The starting design was a 123-residue nanobody modelled against UPF0231 protein CRM76_17390 from Gammaproteobacteria. All structures and binding effects described here were computed, not measured.

Target sequence: MDYEFRHDIGGQVVAVFSMGHEAVGHWLNEEVKGDLTLVTEIEQAAAELKGSERQWQRVGHEYTLWLDSEEVMVRANQLALEGDELDEGMRYYDEESLALCGLEDFLQVLSRYRSFILRR

Starting nanobody: QLQLVETGGGLVKPGGSLRLSCVVSGFNLSFYLMAWVRQAPGKELEWVSSIMVLLGKTYYEDSVKGRFTISTDNAKNTLYLQMSSLKPEDTAVYYCARIEDPDLGTDIGLAHWGQGTQVTVSS

A model of the two together, with the target as the first chain:
């Protein structure tokens, strides 16, 4: 999973992820938007999940973040809505609407995101 | 409209088995975090088991692990809980739920729930 953080022309933080993980970048850019309080909340939730059978999720405006003790899913909310209306379940989806990664890799993404935003 | 209907509860002796069913309408359960929760008399709601069909992952509370199995029949849009080795402590009303936001201080935040089905484990 390759990614970078940069500032756009307007000074906003932009995350760019490689193919297969674009949804992580989209979630950071559309839901998190540099809100480090939310980042901390997610890190605390992940710490509480370690060694358990529990899961945690946050439904955003456009994306849902879901995690358990081992994995993370980022999913576009529109994907679930289209699935509710599709006959016989899901057969095709936009590859940028769903991303899976390991929890430790995701936590490293959050750590690097915080560091980028706090740069002096 | 969104509906969840639980069936399959009843009276059973300790060591016995039951299969709970939850027929879902108004949404495709495969795209949501689905759960069984229970409430024993005089107690707070307790999470029992969850399934995320899209990821093929299931989760169990420690006291039911190895005894209960959560599953789905996606073609019938139905959630199941197979309960075996039942104990008097399993006596409760069991609810099928779609979990919307688990983080309002519990794993069972703003959820859509059925009316429940009574399970009684008694000699």
């Amino acid at each position: 999973m390759d990614y970078e953080f940069r500032h756009d022309i307007g000074g906003q933080v932009v995350a760019v992820f490689s193919m297969g993980h674009e949804a992580v970048g989209h979630w950071l850019n559309e839901e998190v938007k540099g809100d480090l309080t939310l980042v901390t909340e997610i890190e605390q939730a992940a710490a509480e999940l370690k060694g358990s059978e529990r899961q945690w999720q946050r439904v955003g405006h456009e994306y849902t973040l879901w995690l358990d003790s081992e994995e993370v899913m980022v999913r576009a909310n529109q994907l679930a809505l289209e699935g509710d209306e599709l006959d016989e379940g899901m057969r095709y989806y936009d590859e940028e609407s769903l991303a899976l990664c390991g929890l430790e890799d995701f936590l490293q993404v959050l750590s690097r995101y915080r560091s980028f935003i706090l740069r002096r | 409209q969104l509906q969840l209907v639980e069936t399959g509860g009843g009276l059973v002796k300790p060591g016995g088995s039951l299969r709970l069913s939850c027929v879902v309408s108004g949404f495709n359960l495969s795209f949501y975090l689905m759960a069984w929760v229970r409430q024993a008399p005089g107690k707070e709601l307790e999470w029992v088991s969850s399934i995320m069909v899209l990821l093929g992952k299931t989760y169990y509370e420690d006291s039911v692990k190895g005894r209960f199995t959560i599953s789905t029949d996606n073609a019938k849009n139905t959630l199941y809980l197979q309960m075996s080795s039942l104990k008097p402590e399993d006596t409760a009303v069991y609810y099928c739920a779609r979990i919307e936001d688990p983080d309002l201080g519990t794993d069972i935040g703003l959820a859509h729930w059925g009316q429940g089905t009574q399970v009684t484990v008694s000699s």

Residues are numbered sequentially along each chain, not by an antibody scheme. The nanobody's CDR2 lay across the target's strands, covering Trp66 and Met73 and pairing with the acidic Asp68 and Glu70. CDR1 rested near target Ala80, CDR3 ran alongside target Gln57, and the framework met the target loop carrying Glu53 and Arg54. This design was the first lead, and each variant was built from and compared with the current lead.

## Design 1: position 52

Changing Met52 to Gln in CDR2 gave a large predicted gain. Both side chains lay against target Trp66, but new contacts appeared elsewhere: binder Asn28 with target Gly83, binder Leu54 with target Leu98, and binder Pro102 with target Gln55. An amide may suit the polar surroundings of that tryptophan better than methionine, although the direct contact did not explain the size of the effect. This design became the current lead.

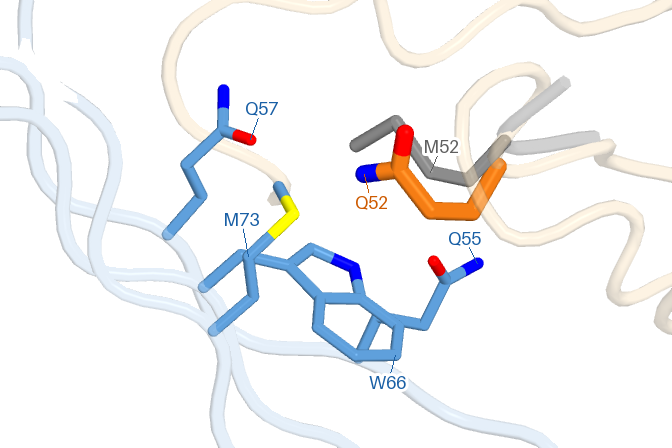
Met52 to Gln near target Gln55, Gln57, Trp66 and Met73, with the old side chain gray, the new one orange and target residues blue. Only one of the repeated predictions is pictured each time, with dashes for its possible hydrogen bonds; the text counts only contacts that most of the models share.

## Design 2: positions 59 and 100

Tyr59 to Ile in CDR2, with Glu100 to Thr in CDR3, was expected to hurt greatly. The tyrosine had touched target Glu53, Gln55 and Trp66 and hydrogen-bonded to target Asp68, while the glutamate's backbone had bonded to target Gln57. The variant could not be placed reliably on the target, and neither substitution could be blamed individually. Both were dropped.

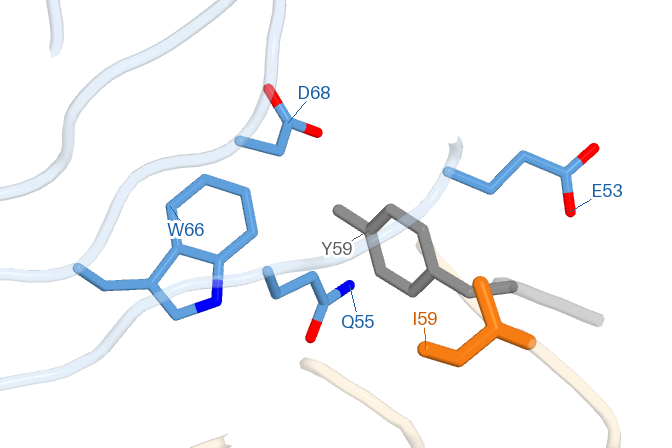
Tyr59 to Ile, with target Glu53, Gln55, Trp66 and Asp68.

## Design 3: positions 100 and 107

Two CDR3 substitutions, Glu100 to Asp and Asp107 to Gly, together produced a predicted gain. The contacts offered no clear reason. Binder Asp100 only grazed target Gln57 and Val59, where the glutamate had made a backbone hydrogen bond to the former, and position 107 had no stable target contact before or after. Glycine may have helped by freeing the loop or removing a charge. Both substitutions were carried forward.

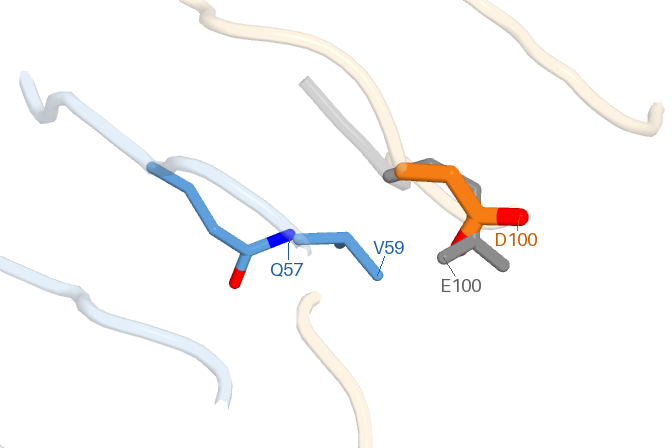
Glu100 to Asp beside target Gln57 and Val59.

## Design 4: position 102

Pro102 to Val in CDR3 was expected to help. Valine kept proline's packing against target Trp56 and Gln57 and added a backbone-to-backbone hydrogen bond with that glutamine. Proline has no amide hydrogen to donate and restricts the chain's shape, so replacing it probably let the loop pair better with the target strand. Val102 joined the current lead.

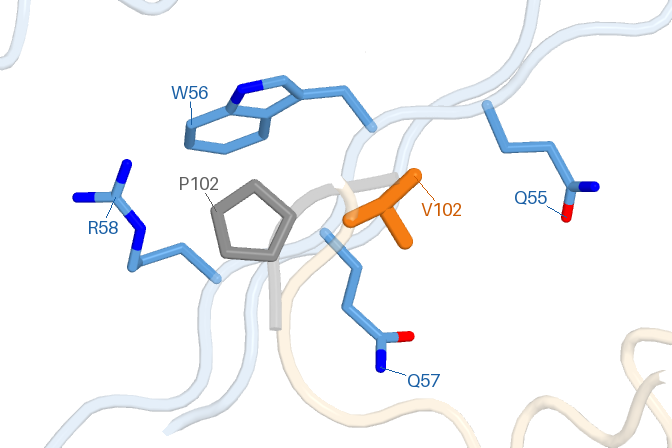
Pro102 to Val alongside target Gln55, Trp56, Gln57 and Arg58.

## Design 5: positions 55 and 102

Combining Leu55 to Val in CDR2 with Val102 to Ala in CDR3 left predicted binding about the same. Binder Val55 still touched target Trp66 and Met73 but no longer reached target Leu100, and binder Leu54 lost target Leu98. Binder Ala102 gave up its packing yet kept the backbone bond with target Gln57, suggesting that this bond mattered more than side-chain bulk. The current lead stayed.

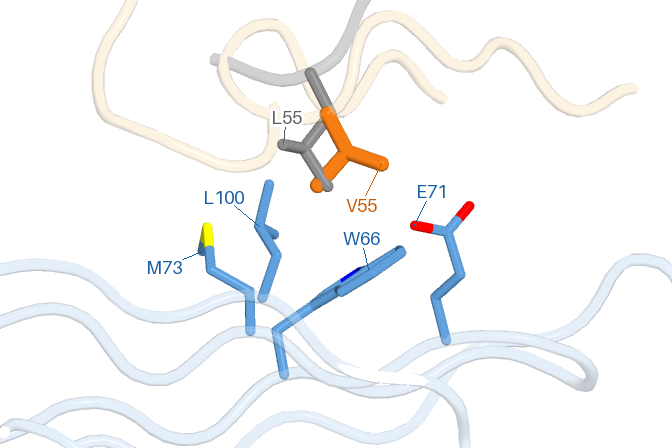
Leu55 to Val among target Trp66, Glu71, Met73 and Leu100.

## Design 6: positions 59 and 101

Tyr59 to His in CDR2 and Asp101 to Phe in CDR3 brought a large predicted loss. Histidine lay against target Glu53 and Arg54, without tyrosine's hydrogen bond to target Asp68. Phenylalanine touched target Trp56 and Arg58 but could not replace aspartate's bond to the backbone of target Val59. Some contacts formed elsewhere, while backbone bonds from binder Tyr60 and Asp100 disappeared. Either substitution could have been responsible, and neither was kept.

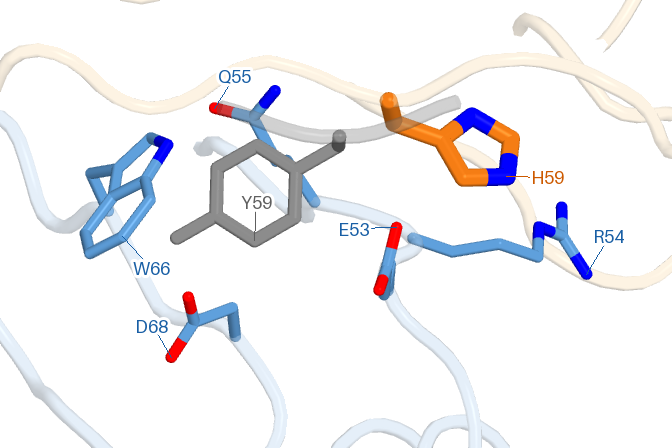
Tyr59 to His, with target Glu53, Arg54, Gln55, Trp66 and Asp68.

## Design 7: position 100

Returning Asp100 to Glu made no appreciable predicted difference. In this background, both residues bonded through their backbone to target Gln57 and rested against target Val59. That hinted that Gly107 had supplied the gain in design 3, although the loop had since acquired Val102. The current lead retained Asp100.

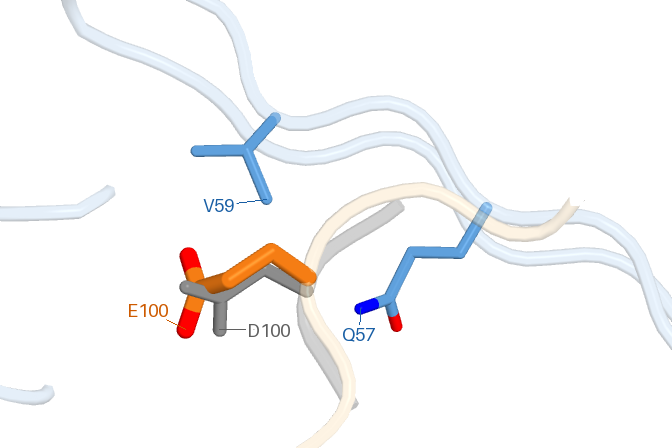
Asp100 to Glu beside target Gln57 and Val59.

## Design 8: position 30

Ser30 to Arg in CDR1 was expected neither to help nor to hurt. Serine had hydrogen-bonded to target Glu88, whereas arginine only brushed target Leu86 and Asp87. The serine bond seemed dispensable, and placing a positive charge near acidic residues did not by itself create a salt bridge. Serine stayed.

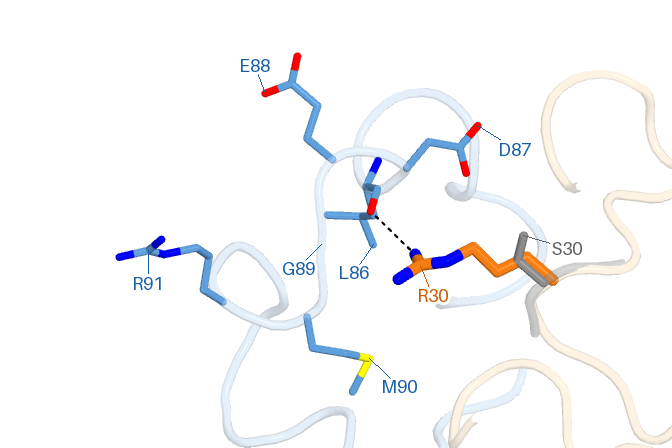
Ser30 to Arg near the target stretch from Leu86 to Arg91.

## Design 9: position 50

Ser50 to Glu in CDR2 led to a large predicted loss. Serine had scarcely reached target Gln55, and glutamate formed a hydrogen bond to it. However, binder Leu55 lost target Met73, and binder Tyr59 lost its packing against target Trp66 and Asp68. Binder Asp103 gained a salt bridge with target Arg58 but also approached the like-charged target Glu41. The longer side chain probably disturbed the seating of the wider interface, and it was not adopted.

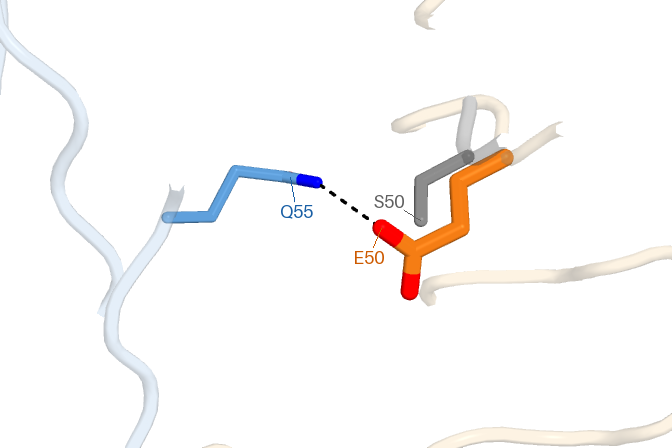
Ser50 to Glu facing target Gln55.

## Design 10: position 101

Asp101 to Arg in CDR3 was expected to hurt. Arginine still lay against target Arg58, now bringing two positive charges together, and the hydrogen bond to the backbone of target Val59 was gone. Binder Val102 also lost its packing against target Gln57. The missing bond and the repulsion may both have contributed, and the current lead was unchanged.

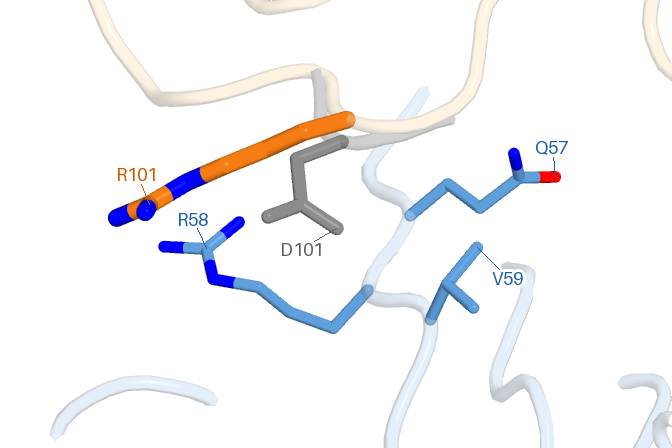
Asp101 to Arg, with target Gln57, Arg58 and Val59.

## Design 11: position 101

For Asp101 to Leu, the predicted loss was large. Leucine preserved contact with target Arg58 but could not bond to the backbone of target Val59. Because this neutral residue fared worse than arginine, charge repulsion could not be the whole explanation at this position. Leucine may have covered a polar backbone group without offering it a partner. Aspartate was retained.

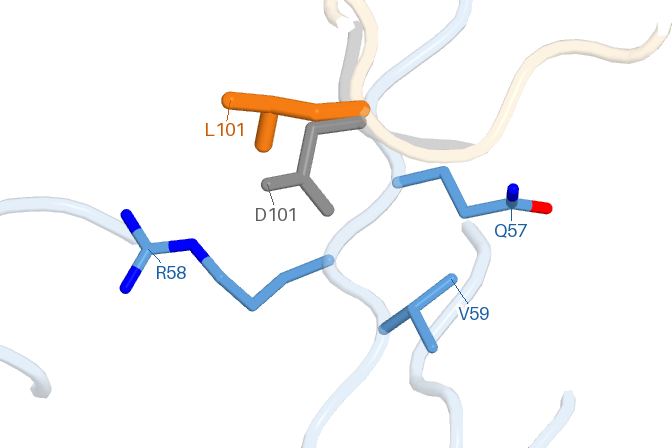
Asp101 to Leu next to target Gln57, Arg58 and Val59.

## Design 12: positions 33 and 100

Leu33 to Lys in CDR1, paired with Asp100 to Tyr in CDR3, was expected to hurt severely. Both original residues had contacted target Gln57, the leucine by packing and the aspartate through its backbone. No dependable model of the complex emerged. A new positive charge or a bulky ring might have been hard to accommodate there, but their effects could not be separated. The pair was discarded.

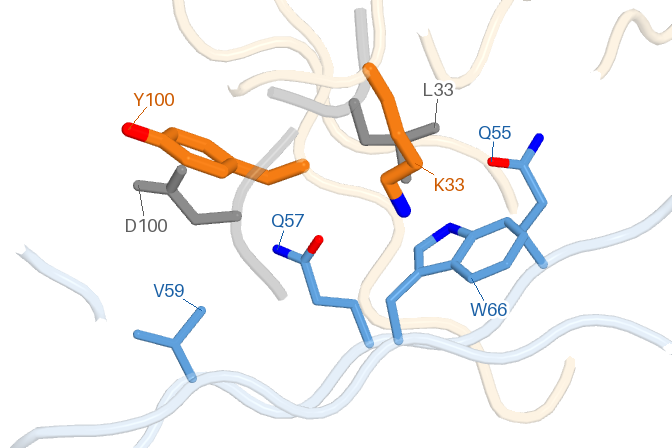
Leu33 to Lys and Asp100 to Tyr, with target Gln55, Gln57, Val59 and Trp66.

## Design 13: position 59

Tyr59 to Ala was predicted to be roughly neutral. Alanine kept only the contact with target Glu53, but its neighbors appeared to compensate: binder Gln52 hydrogen-bonded to target Gln57, and binder Lys57 engaged target Gln55 and Trp66. Loss of the tyrosine ring alone was therefore unlikely to explain designs 2 and 6. The current lead kept Tyr59.

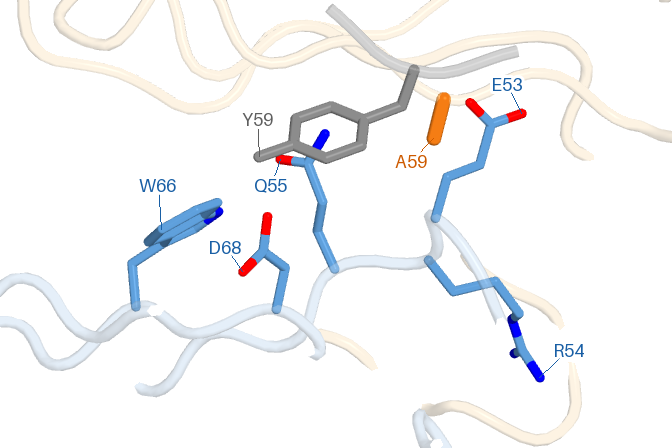
Tyr59 to Ala among target Glu53, Arg54, Gln55, Trp66 and Asp68.

## Design 14: position 31

With Phe31 to Tyr in CDR1, predicted binding held steady. Tyrosine preserved the backbone bond to target Arg75 and the packing against target Leu79, Ala80 and Gly83. It exchanged target Tyr93 for Leu86 and added a hydrogen bond to the backbone of target Gly83. Such a bond may only repay the cost of taking a hydroxyl out of water. The substitution was not carried forward.

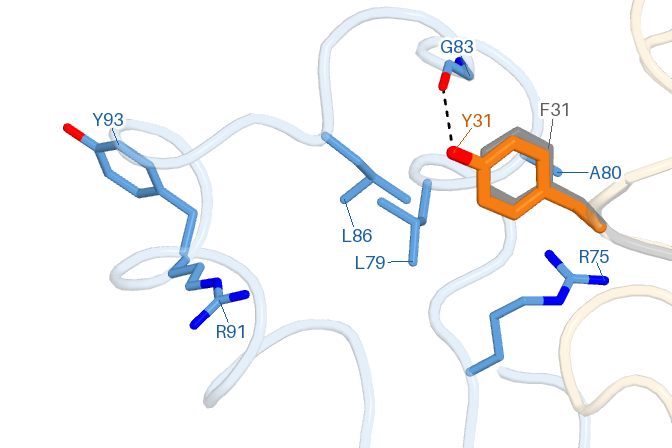
Phe31 to Tyr near target Arg75, Leu79, Ala80, Gly83, Leu86 and Tyr93.

## Design 15: position 31

Phe31 to Val produced neither a predicted gain nor a loss. The smaller side chain touched only target Ala80, while the backbone bond to target Arg75 persisted. Since phenylalanine, tyrosine and valine fared alike, an aromatic ring seemed optional here. The current lead remained in place.

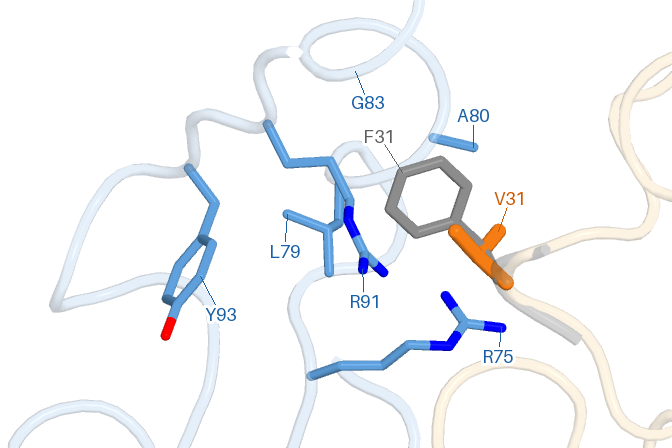
Phe31 to Val near target Arg75, Leu79, Ala80, Gly83 and Tyr93.

## Design 16: position 50

Ser50 to Gln in CDR2 was expected to hurt greatly. Like serine, glutamine made only marginal contact with target Gln55. As with glutamate, binder Leu55 lost target Met73, and binder Tyr59 no longer lay against target Trp66 and Asp68. Similar disruption from a neutral and an acidic residue pointed to size more than charge. Serine was kept.

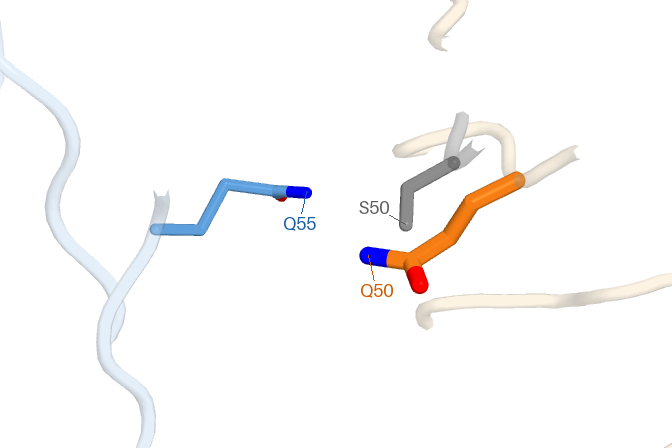
Ser50 to Gln facing target Gln55.

## Design 17: position 101

Asp101 to Gly in CDR3 resulted in a predicted loss. Glycine only skimmed target Gln57, giving up the packing against target Arg58 and the bond to target Val59, and binder Asp100 lost its contact with that valine too. Every replacement at position 101 had lacked this hydrogen bond, making it the likeliest common cause. The substitution was not adopted.

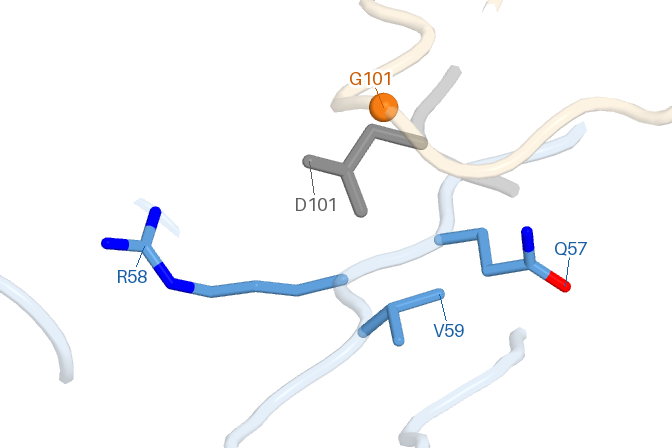
Asp101 to Gly, with target Gln57, Arg58 and Val59.

## The overall lead and what the predictions favored

Design 4 ranked best overall, with a large predicted gain over the start and a confidently modelled interface. It carried Met52 to Gln, Glu100 to Asp, Pro102 to Val and Asp107 to Gly.

Final nanobody: QLQLVETGGGLVKPGGSLRLSCVVSGFNLSFYLMAWVRQAPGKELEWVSSIQVLLGKTYYEDSVKGRFTISTDNAKNTLYLQMSSLKPEDTAVYYCARIDDVDLGTGIGLAHWGQGTQVTVSS

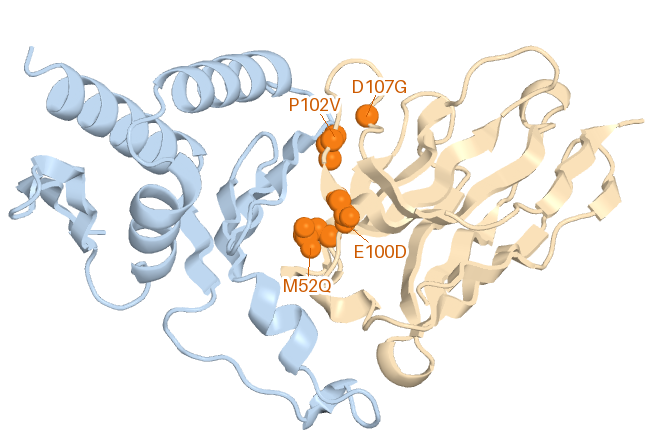
The whole final complex, with the target pale blue, the binder pale orange and the side chains that differ from the start as orange spheres.

The predictions favored a CDR3 that hydrogen-bonded along the target strand from Gln57 to Val59. On the binder, this meant aspartate at 101 and a residue capable of backbone pairing, such as valine, at 102. Either acidic residue served at 100, and glycine at 107 was probably useful. In CDR2, they favored glutamine over methionine at 52, against target Trp66, and a small serine at 50. The lead also set binder Leu54 and Leu55 against the hydrophobic patch around target Met73, and binder Lys57 and Lys65 against acidic target residues, though none of these was varied alone.

Binder positions 30, 31 and 59 each tolerated a substitution that removed contacts. The choices to avoid, according to the predictions, were longer side chains at 50, replacement of Asp101, proline at 102, and the pairs Ile59 with Thr100 and Lys33 with Tyr100.